An antibody Fv modelled against the antitoxin HicB

The target was HicB from Actinomycetes, the antitoxin of a bacterial toxin–antitoxin pair.

Target sequence: MTYQVLARRWPLGWELHIEGVGVTQSHTLAAAEKTVRSYLAMEDIADADTAEVVITPELDGNLASEAEAAREATRRAERARDDAAAQTRKVAHDLKAAGMSGADVAVVLGVSPQRVSQLMKS

Starting Fv: VH: EVQLVQSGAEVKKPGASVKVSCKASGYTFTDYDMHWVRQAPGQGLEWIGYIFPKRSLTTYRRKFQGRVTMTADTSTSTVYMELSSLRSEDTAVYYCARDIYKLVPSGALAYWGQGTLVTVSS VL: DVQVTQSPSSLSASVGDRVTITCRSSQSLLHSNELIIASWYLHKPGKAPQLLIYETSKRASGVPDRFSGSGSGTDFTLTISSLQPEDFATYYCQQIAPGSSTFGQGTKVEIK

In silico complex, binder last:
Amino acid sequence: MTYQVLARRWPLGWELHIEGVGVTQSHTLAAAEKTVRSYLAMEDIADADTAEVVITPELDGNLASEAEAAREATRRAERARDDAAAQTRKVAHDLKAAGMSGADVAVVLGVSPQRVSQLMKS
Amino acid sequence: EVQLVQSGAEVKKPGASVKVSCKASGYTFTDYDMHWVRQAPGQGLEWIGYIFPKRSLTTYRRKFQGRVTMTADTSTSTVYMELSSLRSEDTAVYYCARDIYKLVPSGALAYWGQGTLVTVSS
Amino acid sequence: DVQVTQSPSSLSASVGDRVTITCRSSQSLLHSNELIIASWYLHKPGKAPQLLIYETSKRASGVPDRFSGSGSGTDFTLTISSLQPEDFATYYCQQIAPGSSTFGQGTKVEIK
């Protein structure tokens, strides 16, 4: 089960609105998930330990937009890195199958011979 | 300037419902919580709940759960409170009141409407 | 819900007196780390309540510095350092916790 939690900035920390359950508080956003799980356990909710908890902070418009843009940029960079690694691995295998040595593959791909060895293990 | 203008007095019979409106002006309507507070004759103040219009997020005092519904119409900057299954003890002046802080649910009520008398009698 | 009690329920004082009103709740919580802040209101007949103090100790705009608030936990205090003729009114505390709010029963302050 997934619990959606809206975290609203409150004078003493964060007010945590657990959809369909209730309201609690934590001092920091970092502590919010643990606090929600403690609250669910005190309410005798059976999946308190195992349920997915999604914390969404309520931010002022500019800050919310900037945070989302930064997270998306990070996700794009991670996808690009993963795609490049997959492409490099495929090409390393194709070059080896065409008869090139590991050293030749390293030169062609612009990577270290150690990196070629890692790519061939997959 | 911030202004909260409420609908006029109502006379209702037990078992009926009442819907009180609160039209806001002078600020960005969706940025602030709107609370409802009542005062029965000869009694103190009693908090009913609030709505955060940006998210249509409502929080009600437990004794009113199941009888109160708060809604917001952002096109008219108006909050509504509907109280159902009316009893004689629901006779009171009902106030809307705005939170002092943008986006923060502080619960401090800086601006008040003029009040709406609801009389429940057989 | 939490019950909030103000003390005293009423008082009479002279102009210039120091007045102290207390606001206490029974803490009926699921666990002990729930935090509470307080607000204080002045209420005169025929008018809407006026916010005096918020976040326990902050004065609202236009509120004279003779009004001060303090407290923590479940115990909060409003102090009027030198009572003025315009200060006769009923005073309400409001204790605020996550997703809830409770007003005290009120304290009527009468000037001798």
């Amino acid at each position: 089960m997934t619990y959606q939690v809206l975290a609203r900035r409150w004078p003493l920390g964060w007010e945590l609105h657990i959809e369909g359950v209730g309201v609690t508080q934590s001092h920091t956003l970092a502590a919010a998930e643990k606090t929600v799980r403690s609250y669910l356990a005190m309410e005798d909710i059976a999946d308190a330990d195992t349920a997915e908890v999604v914390i969404t902070p309520e931010l002022d418009g500019n800050l919310a937009s900037e945070a989302e843009a930064a997270r998306e940029a990070t996700r794009r960079a991670e996808r690009a890195r993963d795609d490049a690694a997959a492409q490099t691995r495929k090409v390393a295998h194709d070059l080896k199958a065409a008869g090139m040595s590991g050293a030749d593959v390293a030169v062609v791909l612009g990577v270290s011979p150690q990196r070629v060895s890692q790519l061939m293990k997959s | 300037e911030v202004q909260l203008v409420q609908s006029g007095a109502e006379v209702k019979k037990p078992g009926a419902s009442v819907k009180v409106s609160c039209k806001a002006s002078g600020y960005t309507f969706t940025d602030y919580d709107m609370h409802w507070v009542r005062q029965a004759p000869g009694q103190g103040l009693e908090w009913i709940g609030y709505i955060f219009p940006k998210r249509s997020l409502t929080t009600y005092r437990r004794k009113f759960q199941g009888r109160v519904t708060m809604t917001a119409d952002t096109s008219t900057s108006t909050v509504y409170m509907e109280l159902s299954s009316l009893r004689s003890e629901d006779t009171a002046v009902y106030y809307c009141a705005r939170d002092i802080y943008k986006l923060v649910p502080s619960g401090a009520l800086a601006y008040w409407g003029q009040g709406t008398l609801v009389t429940v009698s057989s | 819900d939490v019950q909030v009690t103000q003390s005293p329920s009423s008082l009479s004082a002279s102009v210039g007196d120091r007045v102290t009103i207390t606001c206490r709740s029974s803490q009926s919580l699921l666990h002990s780390n729930e935090l509470i802040i307080a607000s204080w209101y002045l209420h005169k007949p025929g008018k809407a309540p006026q916010l005096l103090i918020y976040e326990t100790s902050k004065r609202a705009s236009g509120v004279p510095d003779r009004f001060s608030g303090s407290g923590s936990g479940t115990d909060f205090t409003l102090t009027i350092s030198s009572l003025q003729p315009e200060d006769f009114a009923t005073y309400y505390c409001q204790q605020i916790a996550p997703g809830s709010s409770t007003f005290g029963q009120g304290t009527k302050v009468e000037i001798k």

The site on HicB combined strand residues (L6, R8, R9, E15, H17 and V23 to Q25) with loop residues (W10 to L12 and E58 to D60). In the starting complex, VH D33 formed a salt bridge with R8, basic VH side chains paired with E58 and D60, and both chains lay against W10 and P11.

Binder residues carry the prefix VH or VL, and residues without a prefix belong to HicB. Numbering runs sequentially along each chain. All structures and binding outcomes described here were computed, and none was measured. Each design was built on the best one so far, called the baseline, and compared with it.

1. The edits VH L57R and VL E34D replaced a leucine that rested on H17 and a glutamate that grazed Q25. Swapping them in was predicted to leave the Fv a far weaker binder, and the baseline stood. No reliable bound arrangement emerged, so new contacts could not be assigned. An arginine may have been unwelcome near the positive charge of R8, but the two edits were not separated.

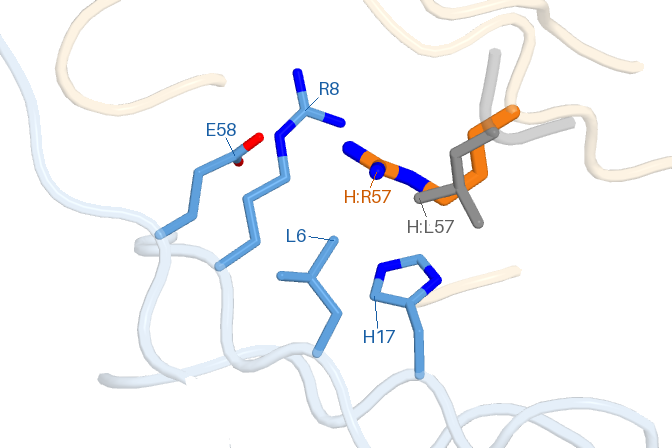
The VH L57R edit is shown with target L6, R8, H17 and E58, with the old side chain in gray, the new one in orange and target residues in blue. In every panel, a dashed line is a polar contact in that particular model; the text counts only contacts that most of the models share.

2. VL P98N and VL S100R altered CDR-L3, where the proline lay against E15 and Q25 and the serine had no lasting contact. Once the binder took on this pair, its modelled engagement was enhanced, and the design became the baseline. VL N98 packed against Q25 and shared hydrogen bonds with it involving the backbone of each residue, while VL R100 only brushed V23. Proline lacks a backbone NH, so replacing it plausibly eased polar pairing with this strand, although the gain belonged to both edits together.

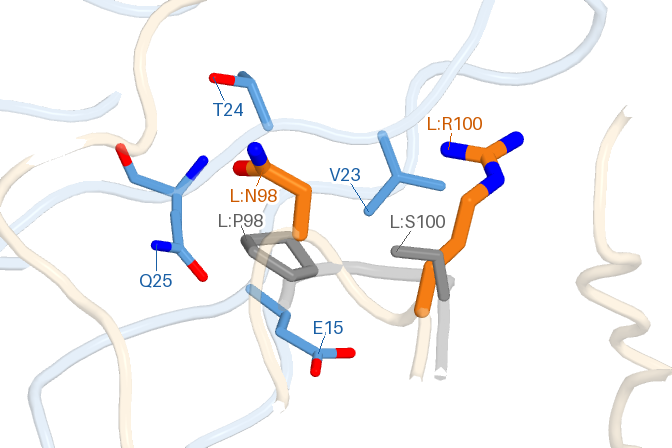
VL P98N and VL S100R are shown with target E15, V23, T24 and Q25.

3. VH S106T enlarged a serine that touched P11, and VL N98S shortened the asparagine bonded to Q25. In silico, affinity was on par with the baseline, and neither edit was kept. VH T106 still met P11, while VL S98 lay against V23 and T24 and hydrogen-bonded to Q25. A smaller polar side chain appeared able to serve the same strand.

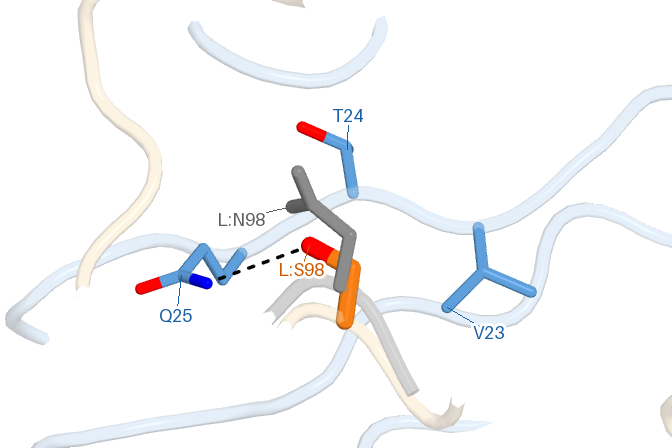
VL N98S is shown with target V23, T24 and Q25.

4. VH R55G replaced an arginine that was salt-bridged to E58, and VL L35S a leucine that contacted W10, L12, Q25, S26 and H27. With these in place, HicB was predicted to be engaged less well than by the baseline, and both were dropped. VH G55 made no lasting contact, and VL S35 retained only a backbone hydrogen bond to Q25. The salt bridges of VH K54 and VH K102 also disappeared. Lost charge pairing and lost nonpolar burial could each have contributed.

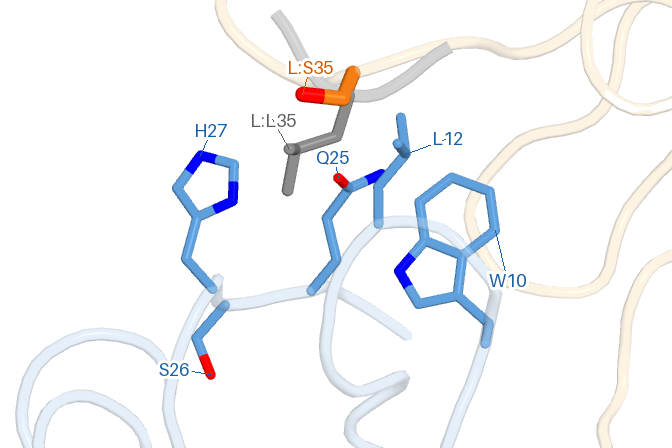
VL L35S is shown with target W10, L12, Q25, S26 and H27.

5. VL I36F put an aromatic ring in place of a CDR-L1 isoleucine that scarcely reached L12. The computed interaction was essentially unaffected, and the baseline was retained. VL F36 was just as marginal a neighbour of L12, and VL L35 lost its contact with H27. The extra bulk apparently found little target surface to cover.

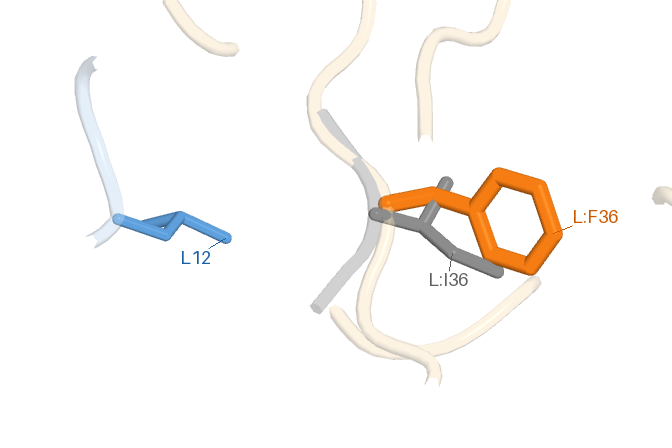
VL I36F is shown with target L12.

6. VH F52Y added a hydroxyl to the CDR-H2 ring lying on R8 and E58, while VH S106V made the residue beside P11 nonpolar. The predicted verdict on binding was unfavorable, and the pair was set aside. VH Y52 kept its packing and gained a hydrogen bond to E58, and VH V106 still touched P11. However, VH K54 no longer packed against E58, nor VH P105 against E15. The added hydrogen bond may not have repaid these shifts, though neither edit could be blamed alone.

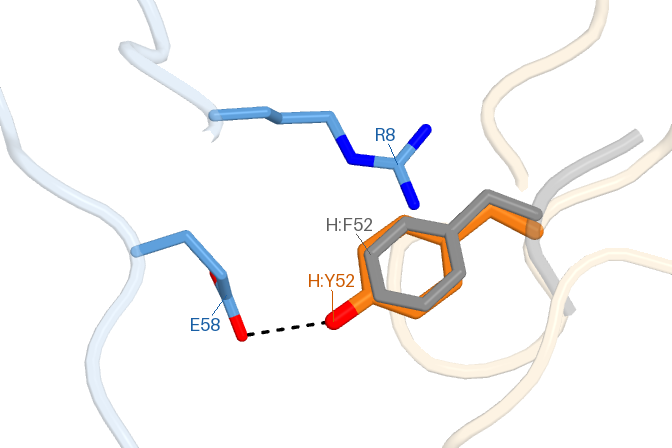
VH F52Y is shown with target R8 and E58.

7. VH F52W enlarged the same ring on R8 and E58, and VL N98Q lengthened the amide beside Q25. Swapping in both left a binder predicted to be about equally good, so the baseline stayed. VH W52 held the same partners, and VL Q98 contacted T24 and Q25 with its backbone hydrogen bond intact. Conserving aromatic and amide character probably sufficed, even though the salt bridge from VH K102 to D60 was lost.

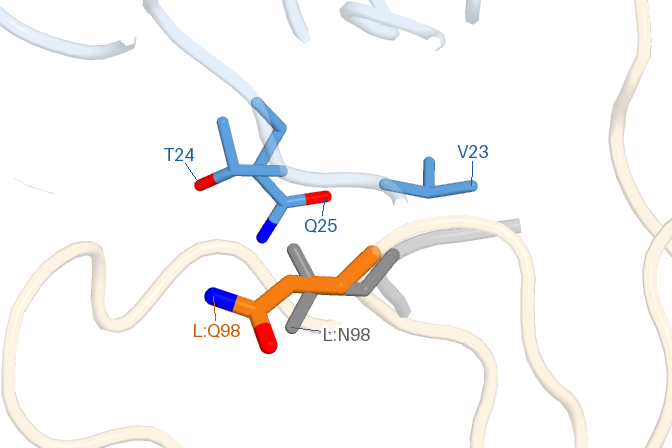
VL N98Q is shown with target V23, T24 and Q25.

8. VL E34I replaced a CDR-L1 glutamate that had no stable contact in the baseline. When the binder took on this edit, its predicted engagement was enhanced, and the edit was carried forward. VL I34 only grazed Q25, and VL N98 lost its backbone-mediated hydrogen bonds with that residue, so the contacts did not explain the gain. One possibility was that removing an unpaired charge from the rim lowered the cost of shedding water.

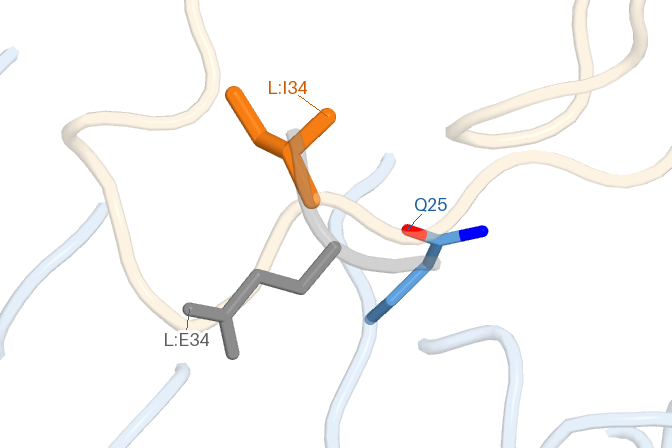
VL E34I is shown with target Q25, with the old binder laid onto the new pose.

9. VH F52L exchanged the ring on R8 and E58 for a branched aliphatic group, and VH S106N replaced the serine on P11. In silico, affinity declined steeply relative to the baseline, and the edits were discarded. VH L52 reached R8 but not E58, while VH N106 left P11 and hydrogen-bonded to E15. VH K54 lost its hold on E58, and VH L103 its backbone bond to R8. The ring may have helped organize this charged patch, but the asparagine could also have displaced CDR-H3.

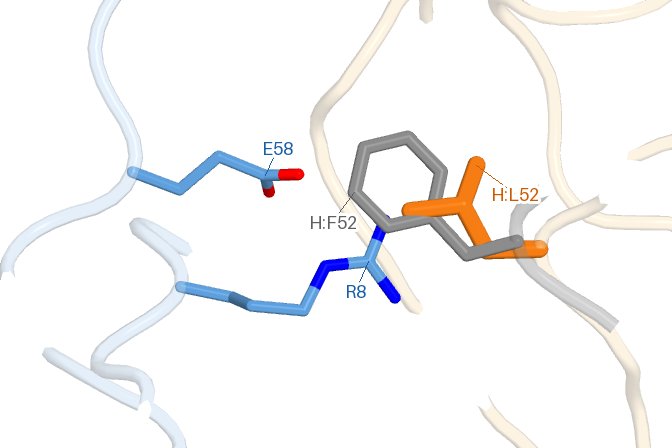
VH F52L is shown with target R8 and E58.

10. VL I96R introduced a positive charge where a CDR-L3 isoleucine lightly touched W10. With it in place, the modelled target was engaged about as well as by the baseline, which was kept. VL R96 lay against W10 and formed a salt bridge with E15, but VL L35 lost contact with W10 and VL G99 lost its backbone bond to E15. The arginine seemed to trade old interactions for new ones with the same partners.

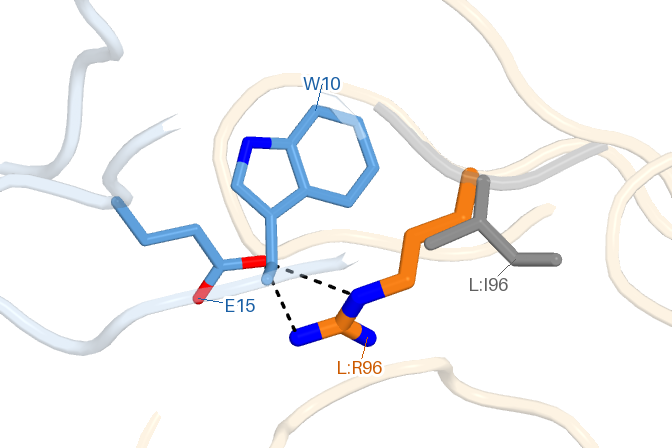
VL I96R is shown with target W10 and E15.

11. VL N33S shortened a residue that skimmed T24, Q25 and T35, and VL G99K replaced the glycine whose backbone bonded to E15. The predicted interaction suffered severely, and neither edit was retained. The complex could not be placed with confidence, leaving its contacts unknown. Although lysine could in principle pair with E15, there may have been no room for it, and an effect of VL N33S was not excluded.

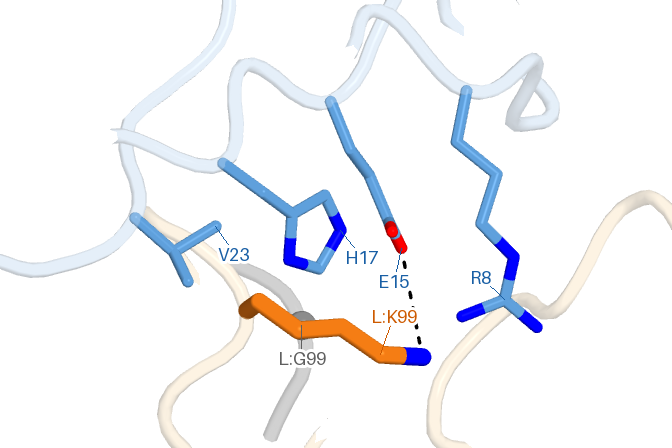
VL G99K is shown with target R8, E15, H17 and V23.

12. VH Y101R and VH P105A altered CDR-H3, where the tyrosine had no persistent contact and the proline rested on R8, W10 and E15. The computed verdict was favorable, and this design became the baseline. VH R101 likewise found no steady partner, but VH A105 formed a backbone-to-backbone hydrogen bond with R9. VH V104 also gained contact with R9, while VH L103 lost its backbone bond to R8. Freeing a backbone NH may have let the loop settle along the strand, though the arginine could have helped through longer-range attraction to acidic residues.

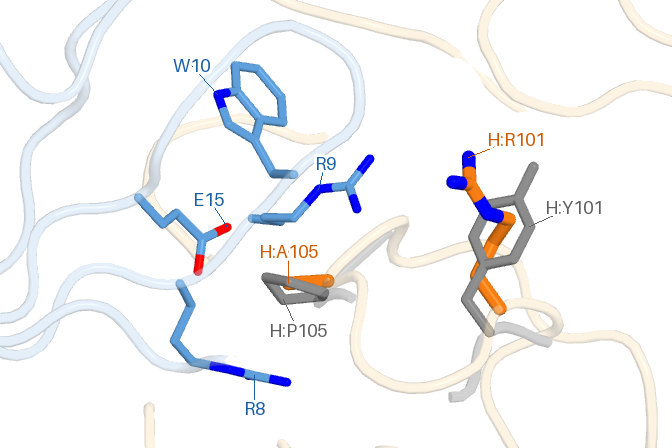
VH P105A and VH Y101R are shown with target R8, R9, W10 and E15.

13. VL G99L, made alone, added a nonpolar side chain to the glycine bonded to E15. Swapping it in was predicted to leave a far weaker binder, and the glycine was kept. VL L99 contacted E15, H17 and V23 but lacked the backbone bond, and hydrogen bonds from VH Y50 to R8 and from VL L35 to Q25 also vanished. Together with design 11, this suggested that a bulky group here wedged the partners apart, whether or not it was charged.

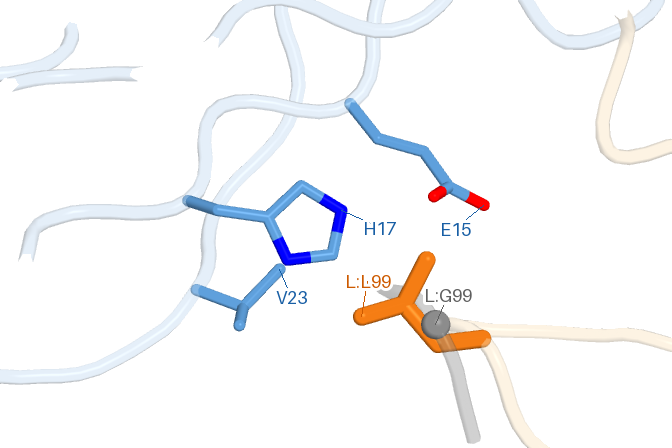
VL G99L is shown with target E15, H17 and V23.

14. VH F52W again enlarged the ring on R8 and E58, now with VL N98F replacing an asparagine that contacted V23 to Q25 and hydrogen-bonded to Q25. When the binder took on both, its modelled engagement was impaired, and the baseline stood. VH W52 kept both partners, although VH K54 and VH R55 lost packing. VL F98 lay against T24 and Q25, gave up V23 and bonded to Q25 only through its backbone. Since tryptophan had been tolerated in design 7, the phenylalanine was the likelier cause, but the baselines differed.

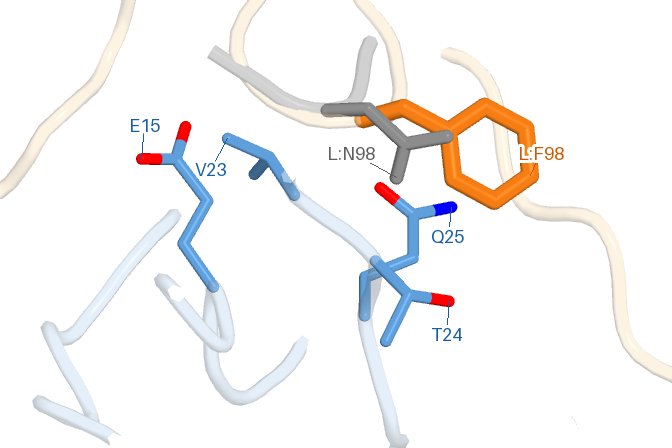
VL N98F is shown with target E15, V23, T24 and Q25.

The best overall was design 12, which carried VL P98N, VL S100R, VL E34I, VH Y101R and VH P105A. It was predicted to bind far better than the starting Fv, and its interface was modelled with confidence.

Its sequence: VH: EVQLVQSGAEVKKPGASVKVSCKASGYTFTDYDMHWVRQAPGQGLEWIGYIFPKRSLTTYRRKFQGRVTMTADTSTSTVYMELSSLRSEDTAVYYCARDIRKLVASGALAYWGQGTLVTVSS VL: DVQVTQSPSSLSASVGDRVTITCRSSQSLLHSNILIIASWYLHKPGKAPQLLIYETSKRASGVPDRFSGSGSGTDFTLTISSLQPEDFATYYCQQIANGRSTFGQGTKVEIK

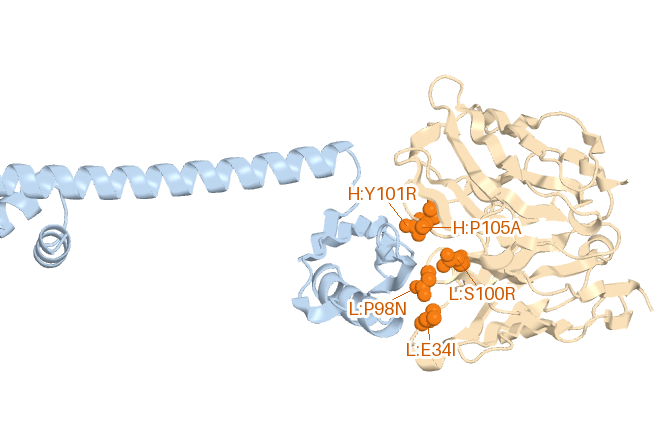
The whole final complex is shown with HicB in pale blue, the Fv in pale orange and the side chains that differ from the start as orange spheres.

The predictions favored a binder that matched the charges of HicB while staying close to its strands. R8 was met by the acidic VH D33 and the hydroxyl of VH Y50, and the E58 to D60 loop by the basic VH K54, VH R55 and VH K102. Phenylalanine suited VH 52, against R8 and E58, with tryptophan tolerated in one pairing. Nonpolar side chains at VH V104, VL L35 and VL I37 covered the W10 to L12 loop, and VH L57 rested on H17.

The favored designs also had glycine at VL 99 beside E15, a polar residue at VL 98 beside Q25, serine or threonine at VH 106, and isoleucine rather than glutamate at VL 34. Two of the gains came with paired edits in which a proline, at VL 98 or VH 105, gave way to a residue that made backbone hydrogen bonds. The predictions argued most clearly against bulk at VL 99. With less certainty, because the edits came in pairs, they also disfavored arginine at VH 57, leucine or tyrosine at VH 52, phenylalanine at VL 98, and trimming VH R55 and VL L35.